Design review of a nanobody against a DUF4265 domain-containing protein

The target is a DUF4265 domain-containing protein, possibly a single domain of it, with this sequence: MTALQVIELFAGTSPDGEPVVERLQVRVNEDDSCQLVRSPAFIKGIASGDTIKVNTEKQEFELVKRSGNLAIRVFCRGDSAAVSDRLTPQLEKLGGELDLESPRLLVYSIHVSCGFATIEKILDSVCDGANSVWYYGNVYDPQDGQTPLNWWQDILKPE

The starting binder is a 121-residue nanobody: QVQLQESGGGLVQPGGSLRLSCAASGFTFYYWGDSWVRQAPGEGREWVSSILIGNGKIYYADSVKGRFTIARDNVKNTLYLLMDSLKSDDTAVYYCARLVPDPDTGGLDYWGQGTQVTVSS

Backbone model:
């Protein structure tokens, strides 16, 4: 149960019609469920710390338990390092983590308890809509991209 | 094959209005958002406005803020740019662009062919 493993999940179809498979690091639990180590760059609906059941033959998954993390993706038309230098320290102060840094894409995880307004204020202060844009990976319905999934309401309930 | 096709450009007097359209076809995959970008003669491309899918945010360049409105009709898969209070400085070819995930680079813009807007007295 302690070793990291790599799984492959179907992430969608590329513009050229090719299937896109994303390789993800997970920790495998005793019941064979998997916990994501980092938020995916392309797979929708899940984030770092979520527990899933994997069908390796179909490259599909079923969500078992949410960690409460938001997955945030930042696309950069220019130098992603310049955007990361401005954005990463601010998100890390809130307990967020940079899960992936590539030339044009940054992926962050941050717990929803930090608050959408606070998180979005930081993102909007760096992302101008022209040279960089941000979007959530697990907040909206994957089919329409606009309907909130609302899973955070159960996590954020007053005790 | 994916395609973006702009229309609605033309000649208009200063202070006039135009509505540009961008019809999208062949996109059977997720995308992150749409943008309008313009290019004046002899100049580089200038970003005008963006509308994102997943967060609903709309962005404008300072030069057009308050005068231009971006909108999207998801049923028709069509992007619009409503341009009011047009100035001679708005003369340019206007392109629409769609930002799509790309596993090699993180993202890729698909571009239309452009439509000419000329603001002249």
């Amino acid at each position: 149960m302690t070793a990291l493993q790599v799984i492959e999940l179907f992430a969608g179809t590329s513009p050229d019609g090719e299937p896109v498979v994303e390789r993800l690091q997970v920790r495998v639990n005793e019941d064979d469920s998997c916990q994501l180590v980092r938020s995916p760059a392309f797979i929708k609906g899940i984030a770092s710390g979520d527990t899933i059941k994997v069908n390796t033959e179909k490259q599909e998954f079923e969500l078992v338990k949410r960690s409460g993390n938001l997955a945030i993706r930042v696309f950069c038309r220019g130098d992603s390092a310049a955007v990361s230098d401005r954005l990463t320290p601010q998100l890390e102060k809130l307990g967020g983590e940079l899960d992936l840094e590539s030339p044009r894409l940054l992926v962050y995880s941050i717990h929803v308890s930090c608050g959408f307004a606070t998180i979005e204020k930081i993102l909007d202060s760096v992302c101008d809509g022209a040279n960089s844009v941000w979007y959530y990976g697990n907040v909206y319905d994957p089919q329409d991209g606009q309907t909130p999934l609302n899973w955070w309401q159960d996590i954020l309930k007053p005790e | 094959q994916v395609q973006l096709q702009e229309s609605g450009g033309g000649l208009v007097q200063p202070g006039g209005s135009l509505r540009l359209s961008c019809a999208a076809s062949g996109f059977t995959f997720y995308y992150w958002g749409d943008s309008w970008v313009r290019q004046a003669p002899g100049e580089g491309r200038e970003w005008v406005s963006s509308i994102l899918i997943g967060n609903g945010k709309i962005y404008y360049a300072d030069s057009v803020k308050g005068r231009f409105t971006i909108a999207r009709d998801n049923v028709k898969n069509t992007l619009y740019l409503l341009m009011d209070s047009l100035k001679s400085d708005d003369t340019a070819v206007y392109y629409c662009a769609r930002l799509v995930p790309d596993p090699d680079t993180g993202g890729l813009d698909y571009w239309g062919q452009g439509t000419q807007v000329t603001v002249s007295s």

Numbering runs sequentially along each chain, with no antibody scheme. The target's site combines hydrophobic strand residues (Phe75, Val133, Trp134, Tyr135), an acidic helix face (Glu120, Asp124) and loops bearing Pro15, Phe42, Lys44, Gly129 and Gly145. All three of the binder's complementarity-determining regions (CDRs) touch it. Structures and outcomes here are inferred from computational predictions, not measured. Each trial is made from, and compared with, the best design so far, called the template.

Trial 1 combines p.Tyr30Ile in CDR1 with p.Gly54Leu and p.Asn55Leu in CDR2, and is expected to reduce affinity. In the template, binder Tyr30 rests on target Lys44, Gly54 grazes target Tyr140 and Gly145, and Asn55 hydrogen-bonds to the backbone of target Trp134. Leucine's side chain cannot make that bond, but the variant has no reliable placement, so the cause is uncertain.

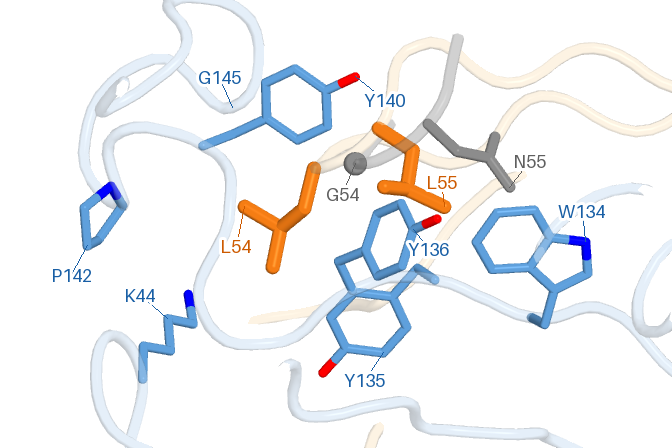
Mutations p.Gly54Leu and p.Asn55Leu near target Trp134, Tyr140 and Gly145, with old side chains gray, new ones orange and target residues blue. These views use one predicted model apiece and draw its polar contacts as dashes; the text goes by what most predictions agree on, which may be fewer bonds.

Trial 2, p.Tyr59Arg with p.Pro101Trp, is predicted to be very harmful. Binder Tyr59 in CDR2 lies against target Asp128 and Gly129, and Pro101 in CDR3 against target Phe42. One mutation adds charge and the other bulk, but how the variant docks is unclear, and neither can be singled out.

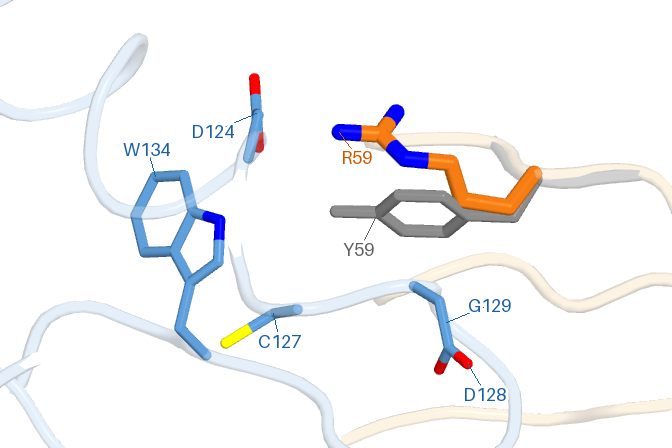
Mutation p.Tyr59Arg, laid onto the template's pose, near target Asp128 and Gly129.

In trial 3, p.Tyr30Leu, p.Gly54Lys and p.Leu99Trp are expected to reduce affinity sharply. Besides changing the binder residues beside target Lys44 and Gly145, they enlarge the CDR3 leucine that meets target Phe75. Crowding is plausible, though there is no dependable pose to confirm it.

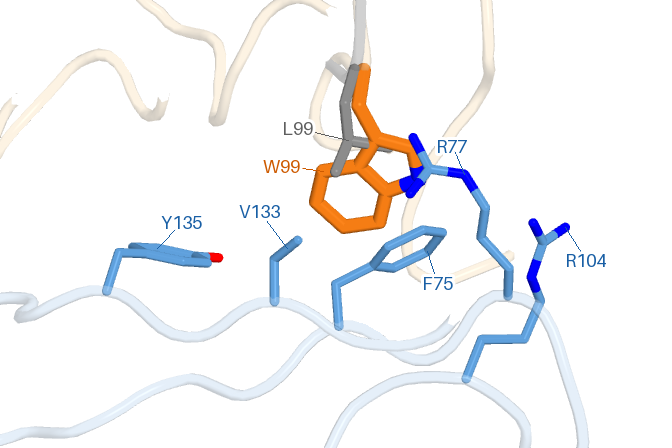
Mutation p.Leu99Trp, laid onto the template's pose, near target Phe75 and Arg77.

Trial 4 makes p.Asn55Arg alone, which is expected to enhance affinity greatly and joins the template. The arginine gives up asparagine's hydrogen bond but stays against target Trp134, reaches Tyr140 and forms a salt bridge with Asp124. Its long, positively charged side chain appears to suit aromatic rings bordered by acids, even though binder Lys57 loses its contacts with target Glu120 and Trp134.

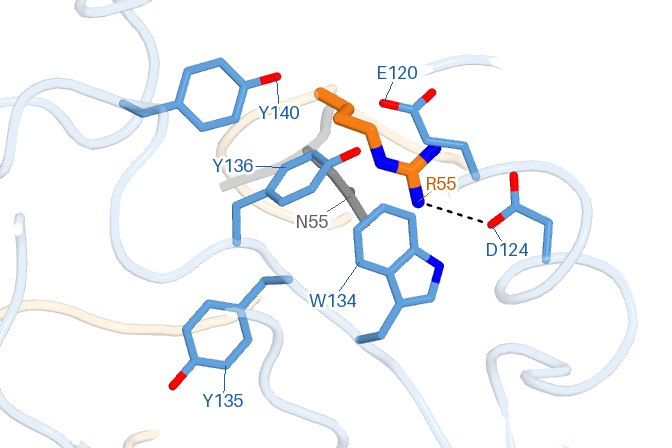
Mutation p.Asn55Arg with target Asp124, Trp134 and Tyr140.

Trial 5 introduces p.Phe29Met, p.Ile53Tyr and p.Gly107Val, a set predicted to be very harmful. Binder residue 29 moves from target Pro15 to Gly12, Thr13 and Ser14. Binder Tyr53 keeps target Gly145, adds Lys44 and hydrogen-bonds to the Pro142 backbone, while binder Val107 settles on target Phe75. Binder Pro103 leaves target Phe42, but the contacts do not clearly explain so large a drop.

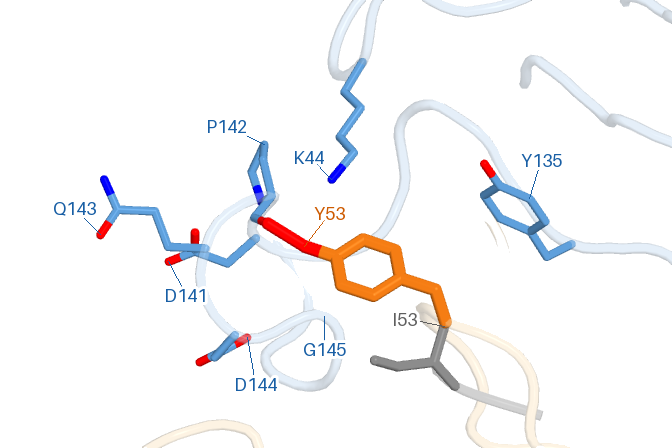
Mutation p.Ile53Tyr with target Lys44, Pro142 and Gly145.

Trial 6 pairs p.Arg55Gly with p.Tyr59Phe. The pair is predicted to be helpful, and both are carried forward. Binder residue 55 trades its salt bridge and aromatic packing for a backbone-to-backbone hydrogen bond with target Gly145, a bond that binder Gly54 gives up. Without the hydroxyl, binder residue 59 keeps target Gly129 and touches Val133 instead of Asp128. In CDR1, Phe27 gains contact with target Thr13, Pro15 and Gly17. This trial alone cannot divide the credit.

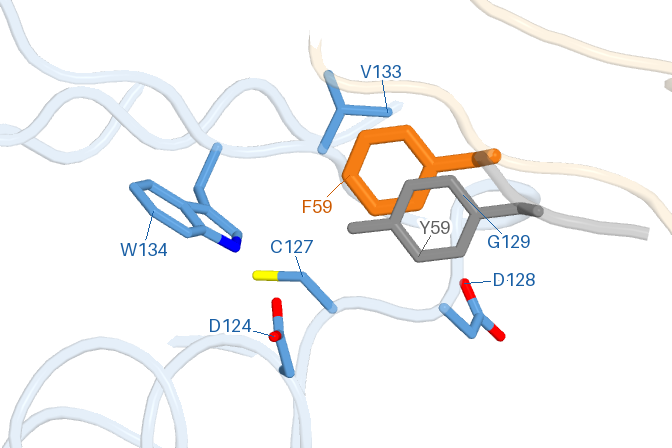
Mutation p.Tyr59Phe with target Asp128, Gly129 and Val133.

For trial 7, p.Gly55Arg, a large reduction in affinity is expected. The salt bridge to target Asp124 and the packing against Trp134 return, but the binder shifts and its Phe27 leaves the target's Pro15 loop. Phe59 alone therefore seems not to account for the previous gain, and arginine's value apparently depends on its surroundings.

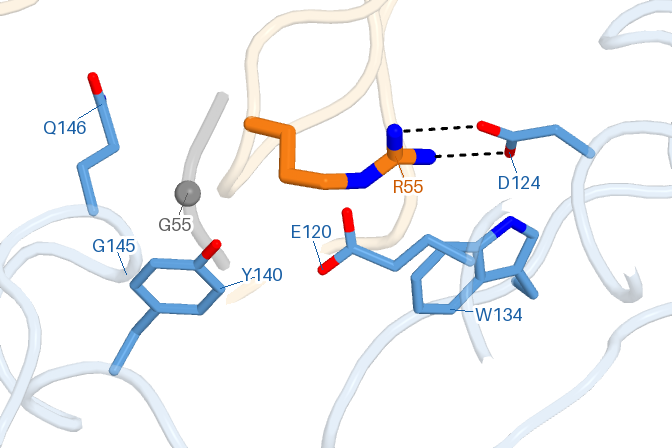
Mutation p.Gly55Arg with target Asp124, Trp134 and Gly145.

Trial 8, p.Trp32Val in CDR1, is predicted to be very harmful. The tryptophan lies against target Phe42 and Tyr135, whereas the much smaller valine finds no lasting partner. The pose moves and binder Phe27 again loses its contacts, suggesting that the large ring supports this template's orientation.

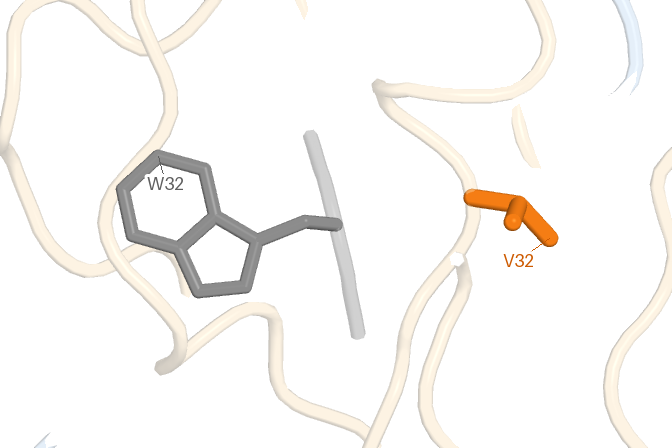
Mutation p.Trp32Val, with the old binder laid onto the new pose and no target residue near enough to draw.

Trial 9 brings together p.Thr28Leu, p.Ile53Leu and p.Gly106Tyr, and is expected to reduce affinity substantially. Like the residues they replace, the leucines only brush the target, at Thr13 and at Gly145 and Gln146 respectively. Binder Tyr106 spreads across target Ala41, Phe42, Leu100, Ser102 and Leu105, where glycine made little contact. That packing may not offset the accompanying loss of binder Phe27's contacts.

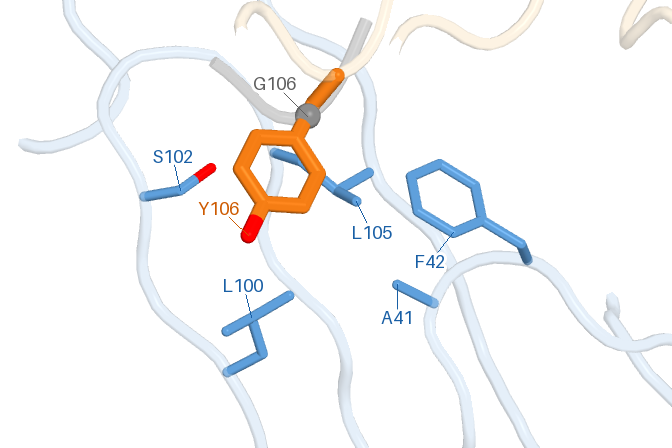
Mutation p.Gly106Tyr with target Phe42, Leu100 and Leu105.

In trial 10, p.Pro103Ile is predicted to be harmless but no improvement, so the template stays. The CDR3 proline has no steady partner here, and isoleucine only skims target Val21 and Phe42, which fits the lack of change.

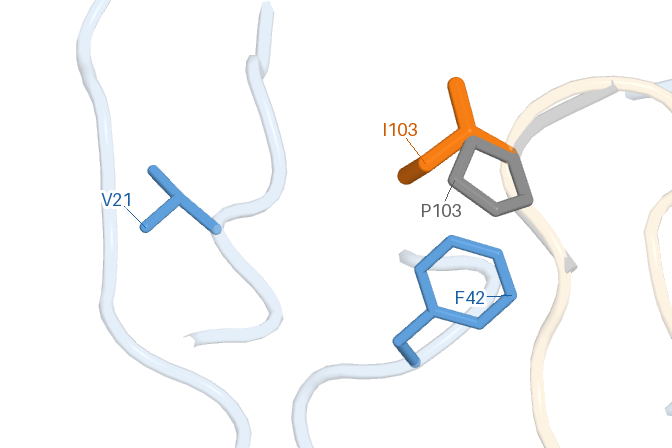
Mutation p.Pro103Ile with target Val21 and Phe42.

Trial 11, p.Gly55Ala, is expected to reduce affinity greatly. Alanine keeps the backbone bond to target Gly145 and adds contact with Tyr140, yet binder Phe27 comes away from the target. Such a cost for a methyl group suggests that this template relies on glycine's small size or backbone freedom.

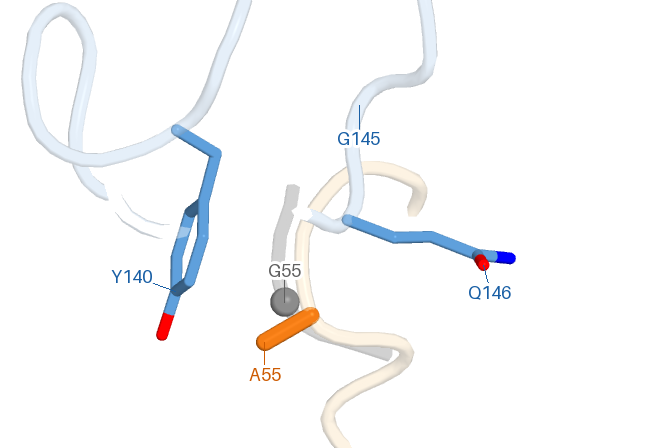
Mutation p.Gly55Ala with target Tyr140, Gly145 and Gln146.

Trial 12 combines p.Ile53Val, p.Gly55Pro and p.Leu99Val, and is predicted to be harmful. Binder residue 53 loses its faint touch on target Gly145 and Gln146, while residue 99 still meets target Phe75. Proline, which lacks an amide hydrogen, leans on target Tyr140 without the bond to Gly145. CDR1 also loosens, as binder Phe27 leaves target Pro15 and Gly17 and binder Tyr30 loses a backbone bond to target Thr13. No single mutation can be blamed.

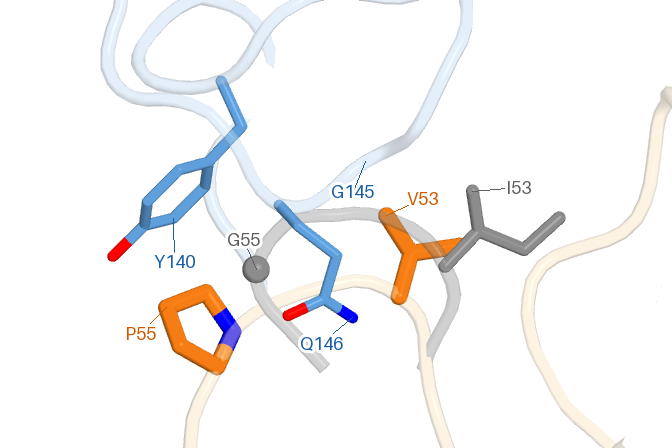
Mutations p.Gly55Pro and p.Ile53Val with target Tyr140, Gly145 and Gln146.

With p.Gly55Tyr, trial 13 is expected to reduce affinity steeply. Tyrosine hydrogen-bonds to target Glu120 and sits among Trp134, Tyr136 and Tyr140. However, the backbone bond to target Gly145 and binder Phe27's contacts both disappear, again suggesting that this template has little tolerance for a side chain here.

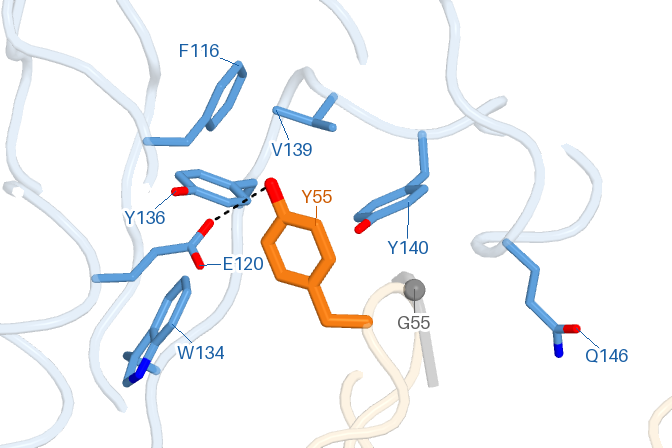
Mutation p.Gly55Tyr with target Glu120, Trp134, Tyr136 and Tyr140.

Trial 14 combines p.Trp32Val, p.Gly55Arg and p.Pro103Ile. It is expected to enhance affinity, and all three enter the template. In a shifted pose, binder Arg55 forms salt bridges with target Glu120 and Asp124 and lies on Trp134, while the backbone bond to target Gly145 passes back to binder Gly54. Binder Val32 retains target Tyr135 but not Phe42, which binder Ile103 now covers along with target Val20 and Glu22. Binder Ile53 closes on target Gly145 and Gln146.

Singly, two of these mutations are predicted to be very harmful and the third neutral, so the benefit depends on combining them, perhaps because together they suit a different orientation. Binder Phe27 loses its contacts here too, so they are not a general requirement.

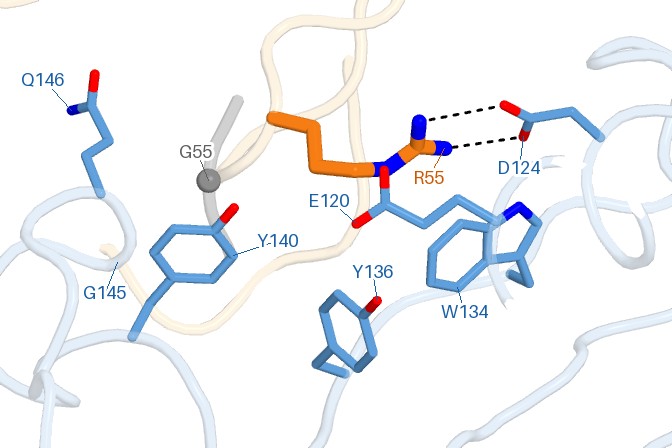
Mutation p.Gly55Arg with target Glu120, Asp124 and Trp134.

Trial 15, p.Leu52Asp, is predicted to be very harmful. Leucine's hydrophobic contact with target Val133 gives way to a salt bridge with target Arg38 as the binder moves, and binder Ile53 and Gly54 lose hold of the target's Gly145 loop. A charged group is probably ill suited to the nonpolar spot that leucine fills.

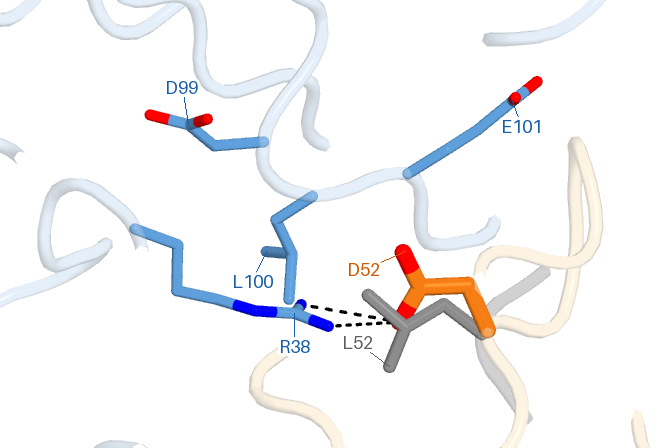
Mutation p.Leu52Asp near target Arg38, with the old binder laid onto the new pose.

A large reduction in affinity is expected from trial 16's mutation, p.Pro101Tyr. Proline touches both target Phe42 and Tyr135, whereas tyrosine keeps only Phe42, and binder Ile53 slips from target Gln146. The compact, rigid proline may fit between the rings while holding CDR3 in shape, which would also agree with trial 2.

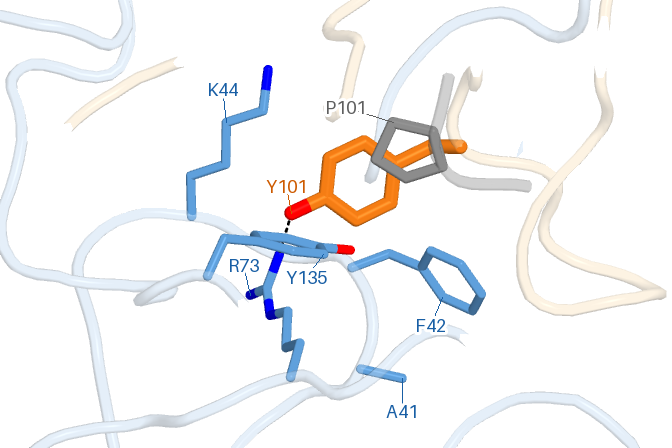
Mutation p.Pro101Tyr with target Phe42 and Tyr135.

Trial 17 makes p.Gly54Leu, which is predicted to be very harmful. Leucine gains contact with target Trp134, Tyr136 and Tyr140 but forfeits the backbone bond to Gly145. The geometry glycine allows seems to matter more than the added hydrophobic surface.

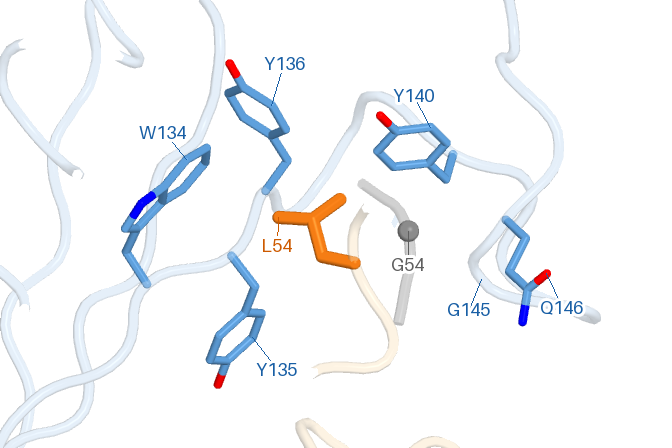
Mutation p.Gly54Leu with target Trp134, Tyr136, Tyr140 and Gly145.

The best design overall is that of trial 14, predicted to bind far more strongly than the start. It carries p.Trp32Val, p.Asn55Arg, p.Tyr59Phe and p.Pro103Ile: QVQLQESGGGLVQPGGSLRLSCAASGFTFYYVGDSWVRQAPGEGREWVSSILIGRGKIFYADSVKGRFTIARDNVKNTLYLLMDSLKSDDTAVYYCARLVPDIDTGGLDYWGQGTQVTVSS

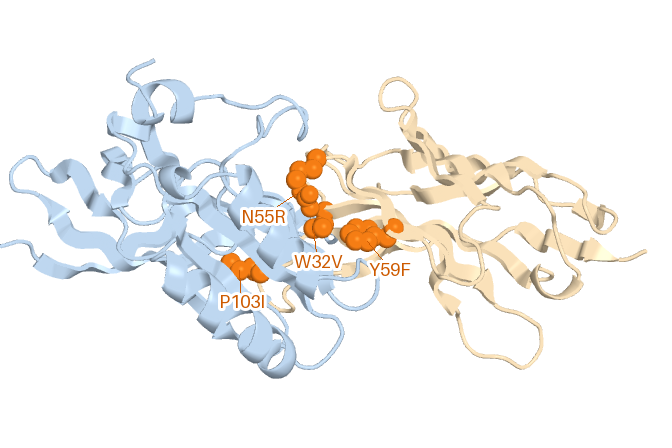
The final complex, with the target pale blue, the binder pale orange and side chains that differ from the start shown as orange spheres.

Against this target, the predictions favor a CDR2 with hydrophobic Leu52 on target Val133, Ile53 and a backbone-bonding Gly54 at target Gly145, and positively charged Arg55 and Lys57 facing the acidic helix. Binder Trp47, Ser50 and aromatic Phe59 hold the loop around target Gly129. Moderately sized nonpolar side chains at binder positions 32, 99, 101 and 103 cover target Tyr135, Phe75 and Phe42, while binder Asp109 pairs with target Arg77. Val32, Arg55 and Ile103 are favored as a set and are best kept together. The predictions disfavor an acid at binder position 52, bulky replacements for Gly54 or Pro101, and extra packing that comes at the cost of the backbone bond to target Gly145.